The target was a phage protein from Gualtarvirus, possibly a single domain of it. Its site combined helical surfaces rich in aromatic and aliphatic side chains with a loop bearing a proline and acidic residues.

Target sequence: MYAYAVVYKDKDGYVEYVKNPDTDSYMLYDNNQTAQKAVSFIKEYYKNLLKPKVITKRRFFKKEIIYERIPDVLRNQYKNILNTITVKKVSIL

Starting antibody Fv: VH: EVQLVESGGGLVQPKGSLKLSCAASGFAFRFYAMNWVRQAPGKGLEWVARISPEVNSYATYYADSVKDRFTISRDDSQSMLYLQMNNLKTEDTAMYYCVRFDAIIGIPGSGKYFDYWGQGTLVTVSA VL: DIQMTQSTSSLSASLGDRVTISCRASQDVSNYLNWYQQKPDGTVKVLIYYASSLQSGVPSRFSGSGSGTDYSLTISNLEQEDIATYFCQQSKKIPYTFGGGTKLEIK

A model of the two together, with the target as the first chain:
Amino acid sequence: MYAYAVVYKDKDGYVEYVKNPDTDSYMLYDNNQTAQKAVSFIKEYYKNLLKPKVITKRRFFKKEIIYERIPDVLRNQYKNILNTITVKKVSIL
Amino acid sequence: EVQLVESGGGLVQPKGSLKLSCAASGFAFRFYAMNWVRQAPGKGLEWVARISPEVNSYATYYADSVKDRFTISRDDSQSMLYLQMNNLKTEDTAMYYCVRFDAIIGIPGSGKYFDYWGQGTLVTVSA
Amino acid sequence: DIQMTQSTSSLSASLGDRVTISCRASQDVSNYLNWYQQKPDGTVKVLIYYASSLQSGVPSRFSGSGSGTDYSLTISNLEQEDIATYFCQQSKKIPYTFGGGTKLEIK
């Protein structure tokens, strides 16, 4: 019996299985098409996380525009996930 | 800048209905689970409902106190969150907050928490 | 359901003090424990998530600790802007539940 898992490679090249944060369960699917849709969704999610943010703060009646970027460690982690995320066919016995 | 703006609160009689709205901006709304949290006057915070993003089939979850009376829904194309409240009771009187649920998909230990809160909309259920 | 208890409902302290707010869960929450600040005007923001992780933009004088069922929020070098009610909340399982809150006042 097989399922289709969403996976990525960590910084050392080992396969990591993606969990759904809503359910704390592994993202496993009955068919490849559904798993590929999940991968595409997660790719767009990580592309969006990598976009720099513009924020405006007000201090003593003064307006500041600040460009907020995520820390380099997280950015590299997100890029790695984006570049390696894929579907893996796995045995479920 | 992330913003969540609630509307639709007001005064309503018991057994009445209201629909709350939350306009989201400054983030890609479709990727996030969204919630309602309420606070009765002078009381603490109570989680009310959650709706998951599309990748989780928009699954919905409710507190027992509101189940079968409240319906959470979303419109990702308009970045809107809704709460349809039916058969309202006096104990539903509260400030209702729209809140974003943050957990990074695919990163273990990212946490699960309400990272952005709206200012709230007041619902008063009184005869 | 997981019940969250903040045994201290009100706390008074002086500027510059260190204060600690305790939170106990009725069962293990595996560090899925968050701290929120509600200002007197009703605005709410997260301070700490996953027991000890500091939210971006929150001053480092806020820190979280604990594990299992017992958790704490510590505010060092108390400032006037820290007048607020502080809530713990578990996110291990639905229904997500909050502590009763601890109102902090500066004397």

All structures and binding effects described here were predicted by computation, and none was measured. The prefixes H: and L: mark the binder's heavy and light chains, and target residues have no prefix. Numbering runs sequentially along each chain, without an antibody scheme.

At the start, CDR-H1 lay against the helix carrying Phe41, Glu44 and Tyr45. CDR-H2 hydrogen-bonded to loop residues Asn20 and Asp22, while CDR-H3 reached from Pro21 to Tyr46, Tyr78 and Ile81. Each design was made from, and compared with, the best so far, called the incumbent.

Design 1, H:Glu54Met, ranked lower. The CDR-H2 glutamate had only grazed Phe41, and methionine packed against the ring. However, H:Arg50 lost its hydrogen bond to the Asp22 backbone and H:Ile105 left Pro21, losses that may have outweighed the local gain.

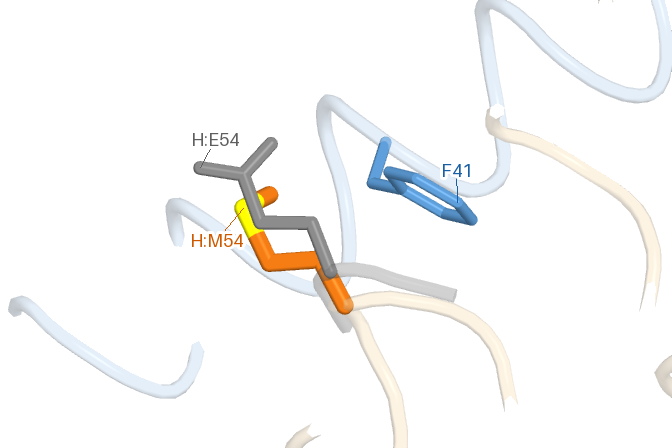
H:Glu54Met beside Phe41, with the old side chain gray, the new one orange and the target blue. Only one of the repeated predictions is pictured each time, with dashes for its possible hydrogen bonds; the description keeps to bonds found in a majority of the models.

Design 2 introduced H:Arg30Ile, and the modelled interaction became much weaker. In CDR-H1, arginine had formed a salt bridge with Glu44, which isoleucine cannot make. That loss was a plausible cause, but no reliable binding pose emerged.

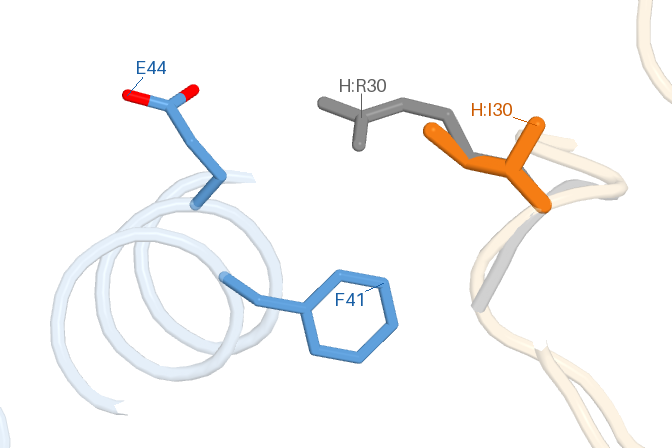
H:Arg30Ile near Phe41 and Glu44.

Design 3 combined H:Phe31His with H:Arg50Thr and ranked far lower. The phenylalanine had rested against Phe41, Glu44, Tyr45 and Asn48, while the arginine had held Asp22. A more polar ring and a short, neutral side chain may have loosened both patches, although the complex could not be placed with confidence.

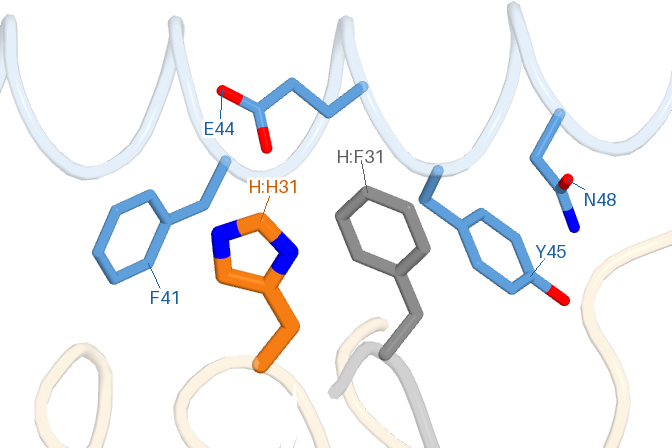
H:Phe31His among Phe41, Glu44, Tyr45 and Asn48.

With H:Phe31Val, design 4 ranked lower. Valine still reached Glu44 and Tyr45 but not Phe41 or Asn48, and H:Arg50 lost its bond to the Asp22 backbone. New packing by H:Ala28, H:Arg30 and H:Tyr32 did not compensate, suggesting that this helix suited a broad, nonpolar ring.

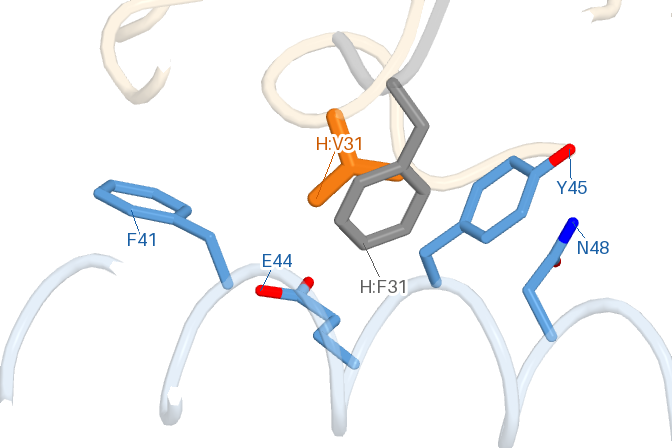
H:Phe31Val with Phe41, Glu44, Tyr45 and Asn48.

In design 5, H:Arg50Asn and H:Lys112Val weakened the modelled interaction. Asparagine hydrogen-bonded to Asp22 but lacked arginine's packing, and position 112 in CDR-H3 merely brushed Pro21 before and after. Both mutations removed positive charge near an acidic loop, a possible explanation.

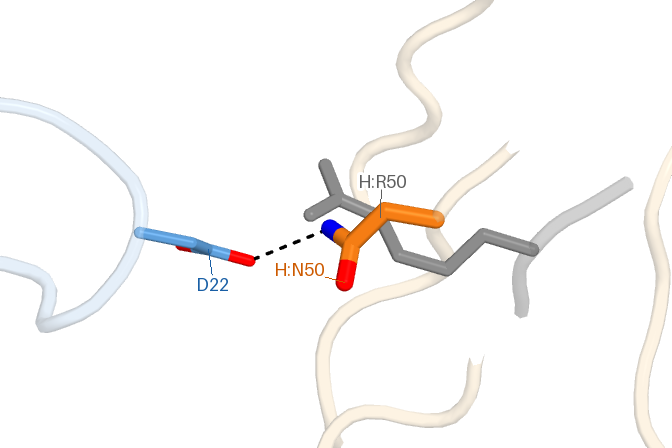
H:Arg50Asn next to Asp22.

Design 6 carried H:Phe31Tyr and H:Ile105Met and ranked lower. Tyrosine gave up the contact with Asn48. The isoleucine had packed against Pro21, Ile42 and Tyr45, with backbone hydrogen bonds to Tyr45 and Tyr46, whereas methionine packed only against Phe41 and Ile42. H:Tyr61 gained Asp22, but H:Arg50, H:Asn56 and H:Ala103 lost loop contacts, suggesting a wider disturbance.

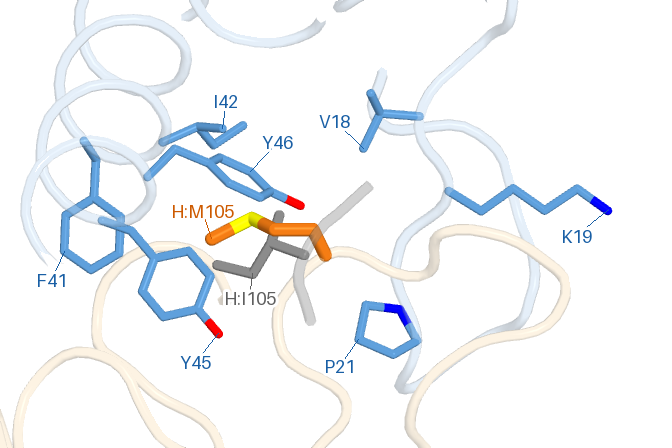
H:Ile105Met amid Pro21, Phe41, Ile42, Tyr45 and Tyr46.

Design 7, pairing H:Arg30Leu with H:Ile104Val, ranked lower. It removed the charge that met Glu44 and shortened a CDR-H3 side chain that had lain against Tyr46. Either could have mattered, and the pose was too uncertain to reveal new contacts.

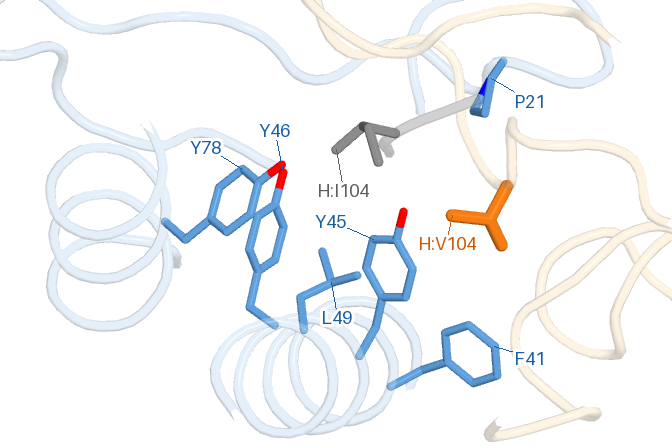
H:Ile104Val laid onto the earlier design's pose, near Tyr45, Tyr46, Leu49 and Tyr78.

Design 8 introduced L:Tyr96Leu and ranked higher, becoming the incumbent. Neither residue at this CDR-L3 position touched the target steadily, so the effect was probably indirect, perhaps through the seating of the neighboring heavy-chain loops. H:Lys112 gained a salt bridge with Asp24, and framework residue H:Tyr61 packed against Asp22. H:Ile105 left Pro21, while H:Arg50 lost its bond to the Asp22 backbone but engaged that residue through a salt bridge.

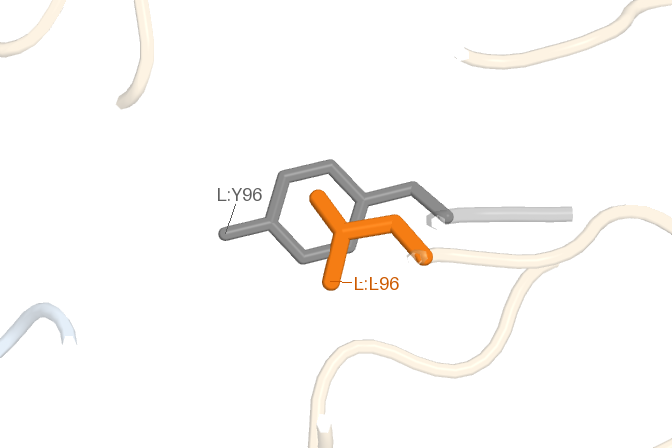
L:Tyr96Leu, with no target residue close enough to draw.

With H:Arg50Pro and H:Ile105Ala in design 9, the modelled interaction grew much weaker. No dependable pose was found. Proline could not replace the salt bridge to Asp22 and may have distorted the backbone, while alanine was probably too small to fill the space against Ile42 and Tyr45.

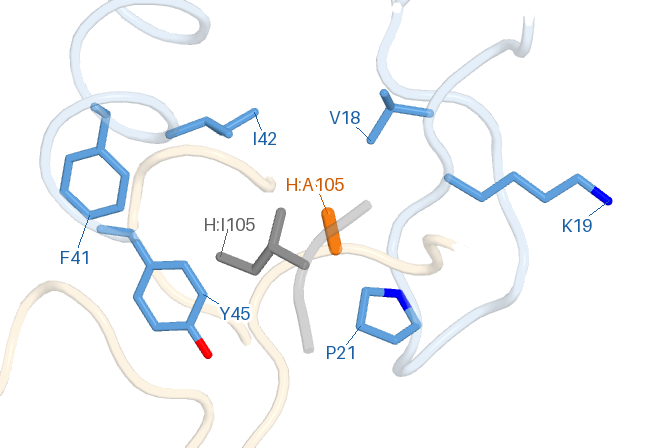
H:Ile105Ala near Pro21, Ile42 and Tyr45.

Design 10, carrying H:Ser52Arg and H:Val55Gln, ranked far lower. In CDR-H2, serine had sat at the edge of Asp22 and valine against Ala38 and Phe41. Arginine may have crowded the loop despite its complementary charge, and glutamine may have suited the nonpolar patch poorly. An uncertain pose left both ideas unconfirmed.

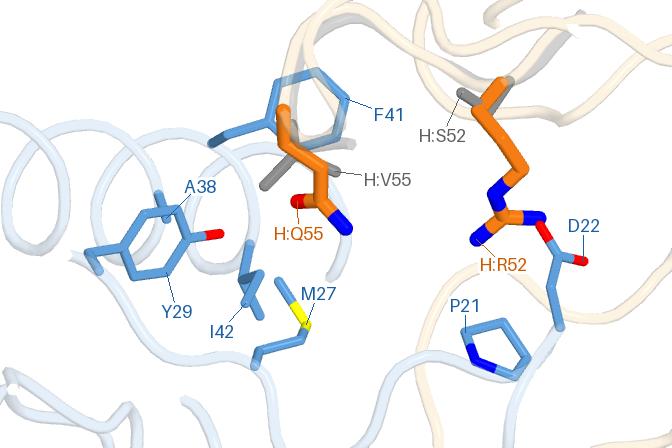
H:Ser52Arg and H:Val55Gln with Asp22, Ala38 and Phe41.

In design 11, H:Gly109Asn and H:Ser110Val left the ranking essentially unchanged. Neither CDR-H3 position made a lasting target contact before or after, and the incumbent stayed.

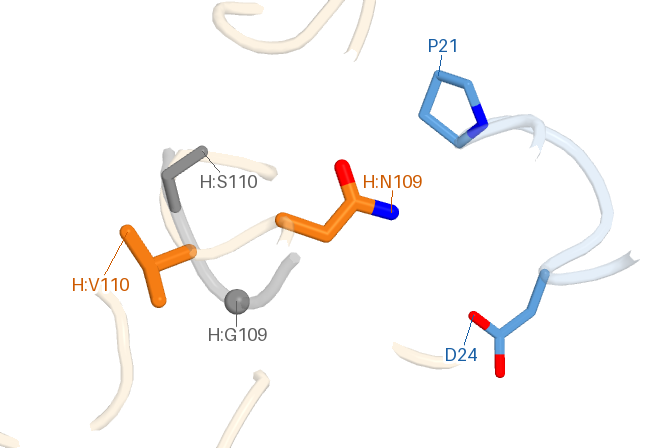
H:Gly109Asn and H:Ser110Val with Pro21 and Asp24.

Design 12 combined H:Asn56Leu with H:Ile107Leu, and the modelled interaction became stronger. Position 56 exchanged a hydrogen bond to Asn20 for packing against Asn20, Pro21 and Met27, while position 107 kept Tyr78 and Ile81. Leucine plausibly suited the loop's nonpolar side, although neither mutation was tested alone. Both were carried forward.

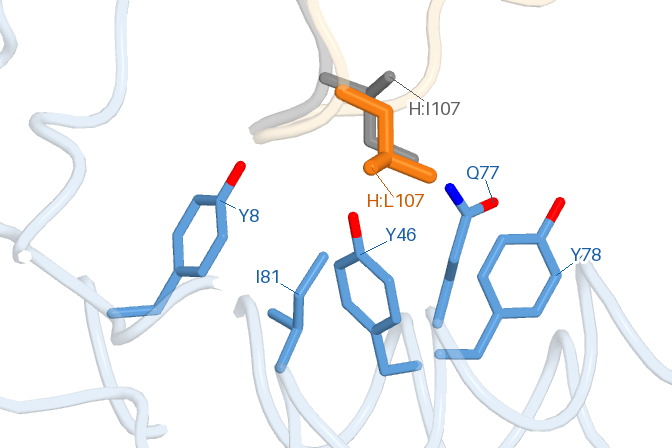
H:Ile107Leu among Tyr46, Gln77, Tyr78 and Ile81.

Design 13, H:Ala33Ser, ranked about level with the incumbent and was not kept. The CDR-H1 alanine had made no steady contact, and serine only skimmed Asp22, so its hydroxyl apparently added little.

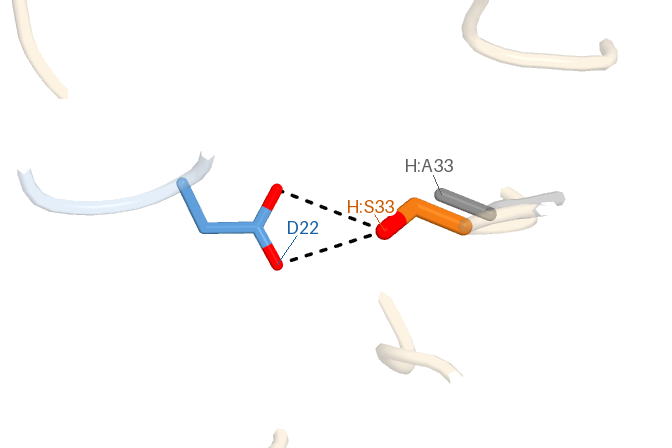
H:Ala33Ser beside Asp22.

Design 14 paired H:Arg30Glu with the reversion H:Leu56Asn and ranked far lower. Asparagine scarcely reached Asn20 and Met27, where leucine had packed. Position 30 only grazed Phe41 in either form, although glutamate may have been repelled by nearby Glu44. H:Leu107 gained packing, but H:Ala103 left Pro21, and the hydrogen bonds from H:Ser52 to Asp22 and from H:Ile105 to Tyr46 disappeared.

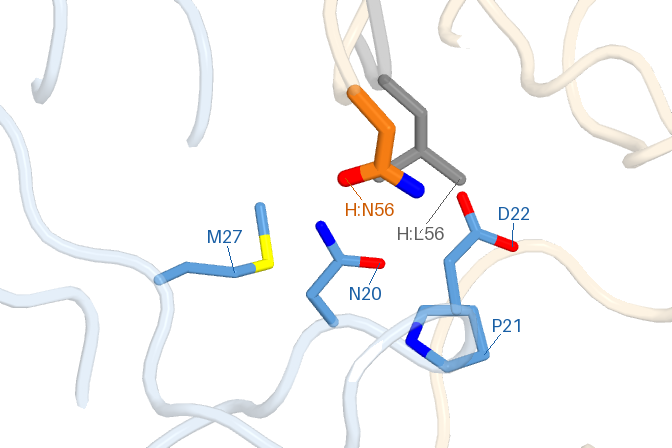
H:Leu56Asn with Asn20, Pro21, Asp22 and Met27.

Design 15, with H:Ile104His and H:Gly109Asn, ranked higher and became the incumbent. Position 104 traded packing against Tyr46 for a backbone hydrogen bond to it. H:Asp102 also gained a hydrogen bond to Tyr45, H:Pro53 packed against Phe41, and H:Leu107 reached Tyr46. Position 109 still had no steady contact, so histidine may have reseated CDR-H3, but its contribution was not isolated.

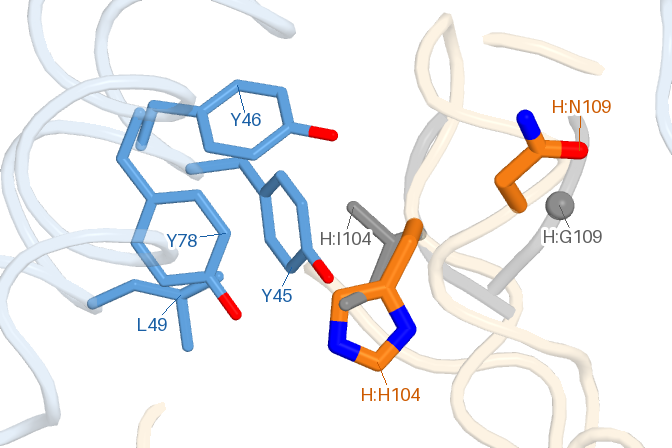
H:Ile104His and H:Gly109Asn with Tyr45, Tyr46, Leu49 and Tyr78.

In design 16, H:Phe31Tyr and H:Ser52His made the modelled interaction much weaker. Tyrosine kept Phe41 and Glu44 but lost Tyr45 and Asn48, and H:Ile105 left Pro21. Histidine preserved serine's hydrogen bond to Asp22, and new bonds formed elsewhere to Tyr29 and Tyr78. The added bulk may have strained the fit, but the contacts did not fully explain so large a drop.

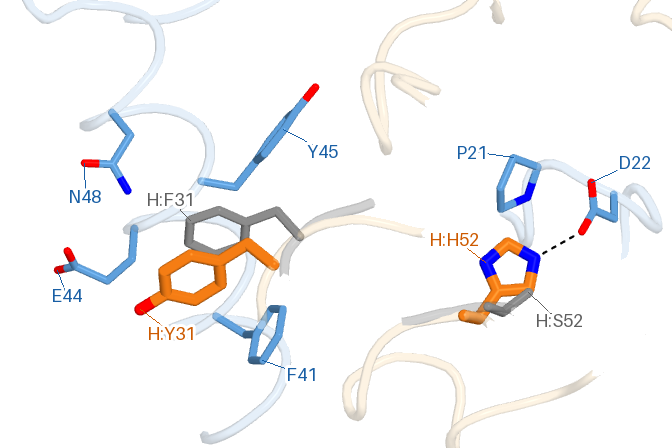
H:Phe31Tyr and H:Ser52His with Asp22, Phe41, Tyr45 and Asn48.

Design 17 carried H:Leu107Ile and H:Lys112Pro and ranked lower. Isoleucine retained Tyr46, Tyr78 and Ile81 and added Gln77. Proline lost lysine's hydrogen bond to the Pro21 backbone, while H:Pro53 parted from Phe41 and L:Ile94 from Asp22. These changes pointed tentatively to position 112.

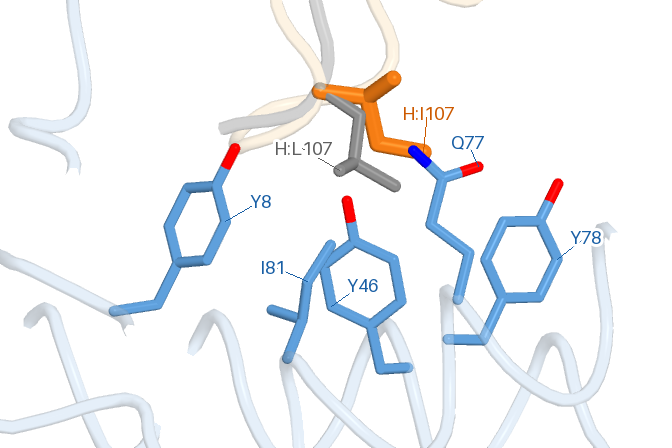
H:Leu107Ile among Tyr46, Gln77, Tyr78 and Ile81.

With H:Lys112Ile, design 18 ranked lower. Isoleucine, whose side chain cannot donate a hydrogen bond, only brushed Pro21. The same H:Pro53 and L:Ile94 contacts vanished, and H:Leu107 left Tyr46. This single mutation suggested that lysine helped steady the wider interface.

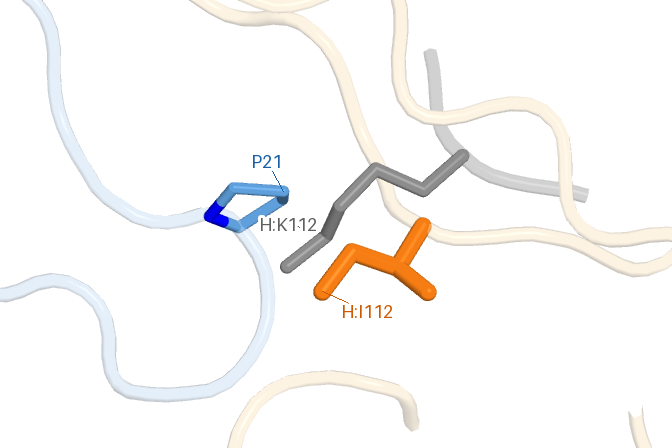
H:Lys112Ile beside Pro21.

The best overall was design 15, which ranked far higher than the start and had a confidently predicted interface. It carried H:Asn56Leu, H:Ile104His, H:Ile107Leu, H:Gly109Asn and L:Tyr96Leu.

Final sequence: VH: EVQLVESGGGLVQPKGSLKLSCAASGFAFRFYAMNWVRQAPGKGLEWVARISPEVLSYATYYADSVKDRFTISRDDSQSMLYLQMNNLKTEDTAMYYCVRFDAHIGLPNSGKYFDYWGQGTLVTVSA VL: DIQMTQSTSSLSASLGDRVTISCRASQDVSNYLNWYQQKPDGTVKVLIYYASSLQSGVPSRFSGSGSGTDYSLTISNLEQEDIATYFCQQSKKIPLTFGGGTKLEIK

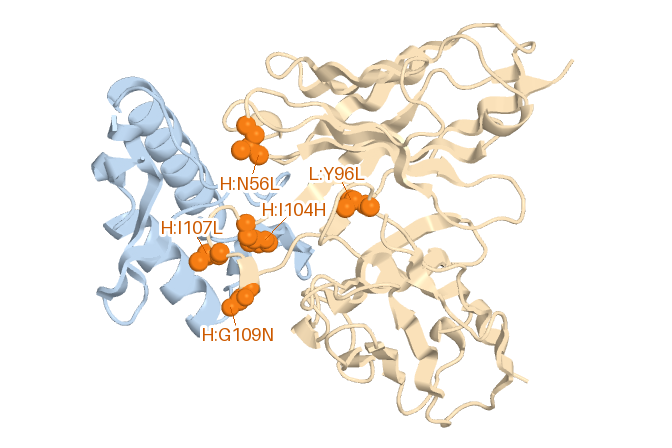
The final complex, with the target pale blue, the binder pale orange and side chains differing from the start as orange spheres.

Against the target's helices, the predictions favored well-fitted nonpolar side chains: H:Phe31 across Phe41 and Tyr45, H:Val55 at Ala38, H:Ile105 at Ile42, and H:Leu107 against Tyr46, Tyr78 and Ile81. Hydrogen bonds from CDR-H3 to Tyr8, Tyr45 and Tyr46, mostly through its backbone and including that of H:His104, completed this surface. At the target's loop, they favored positive H:Arg50 and small, polar H:Ser52 beside Asp22, hydrophobic H:Leu56 against Pro21 and Met27, and H:Lys112 as a donor to the Pro21 backbone, with L:Leu96 apparently helping indirectly. They disfavored a smaller or more polar replacement for H:Phe31, loss of positive charge at H:Arg30, H:Arg50 or H:Lys112, added bulk at H:Ser52, and reshaping of H:Ile105, although several of these lessons rested on paired mutations.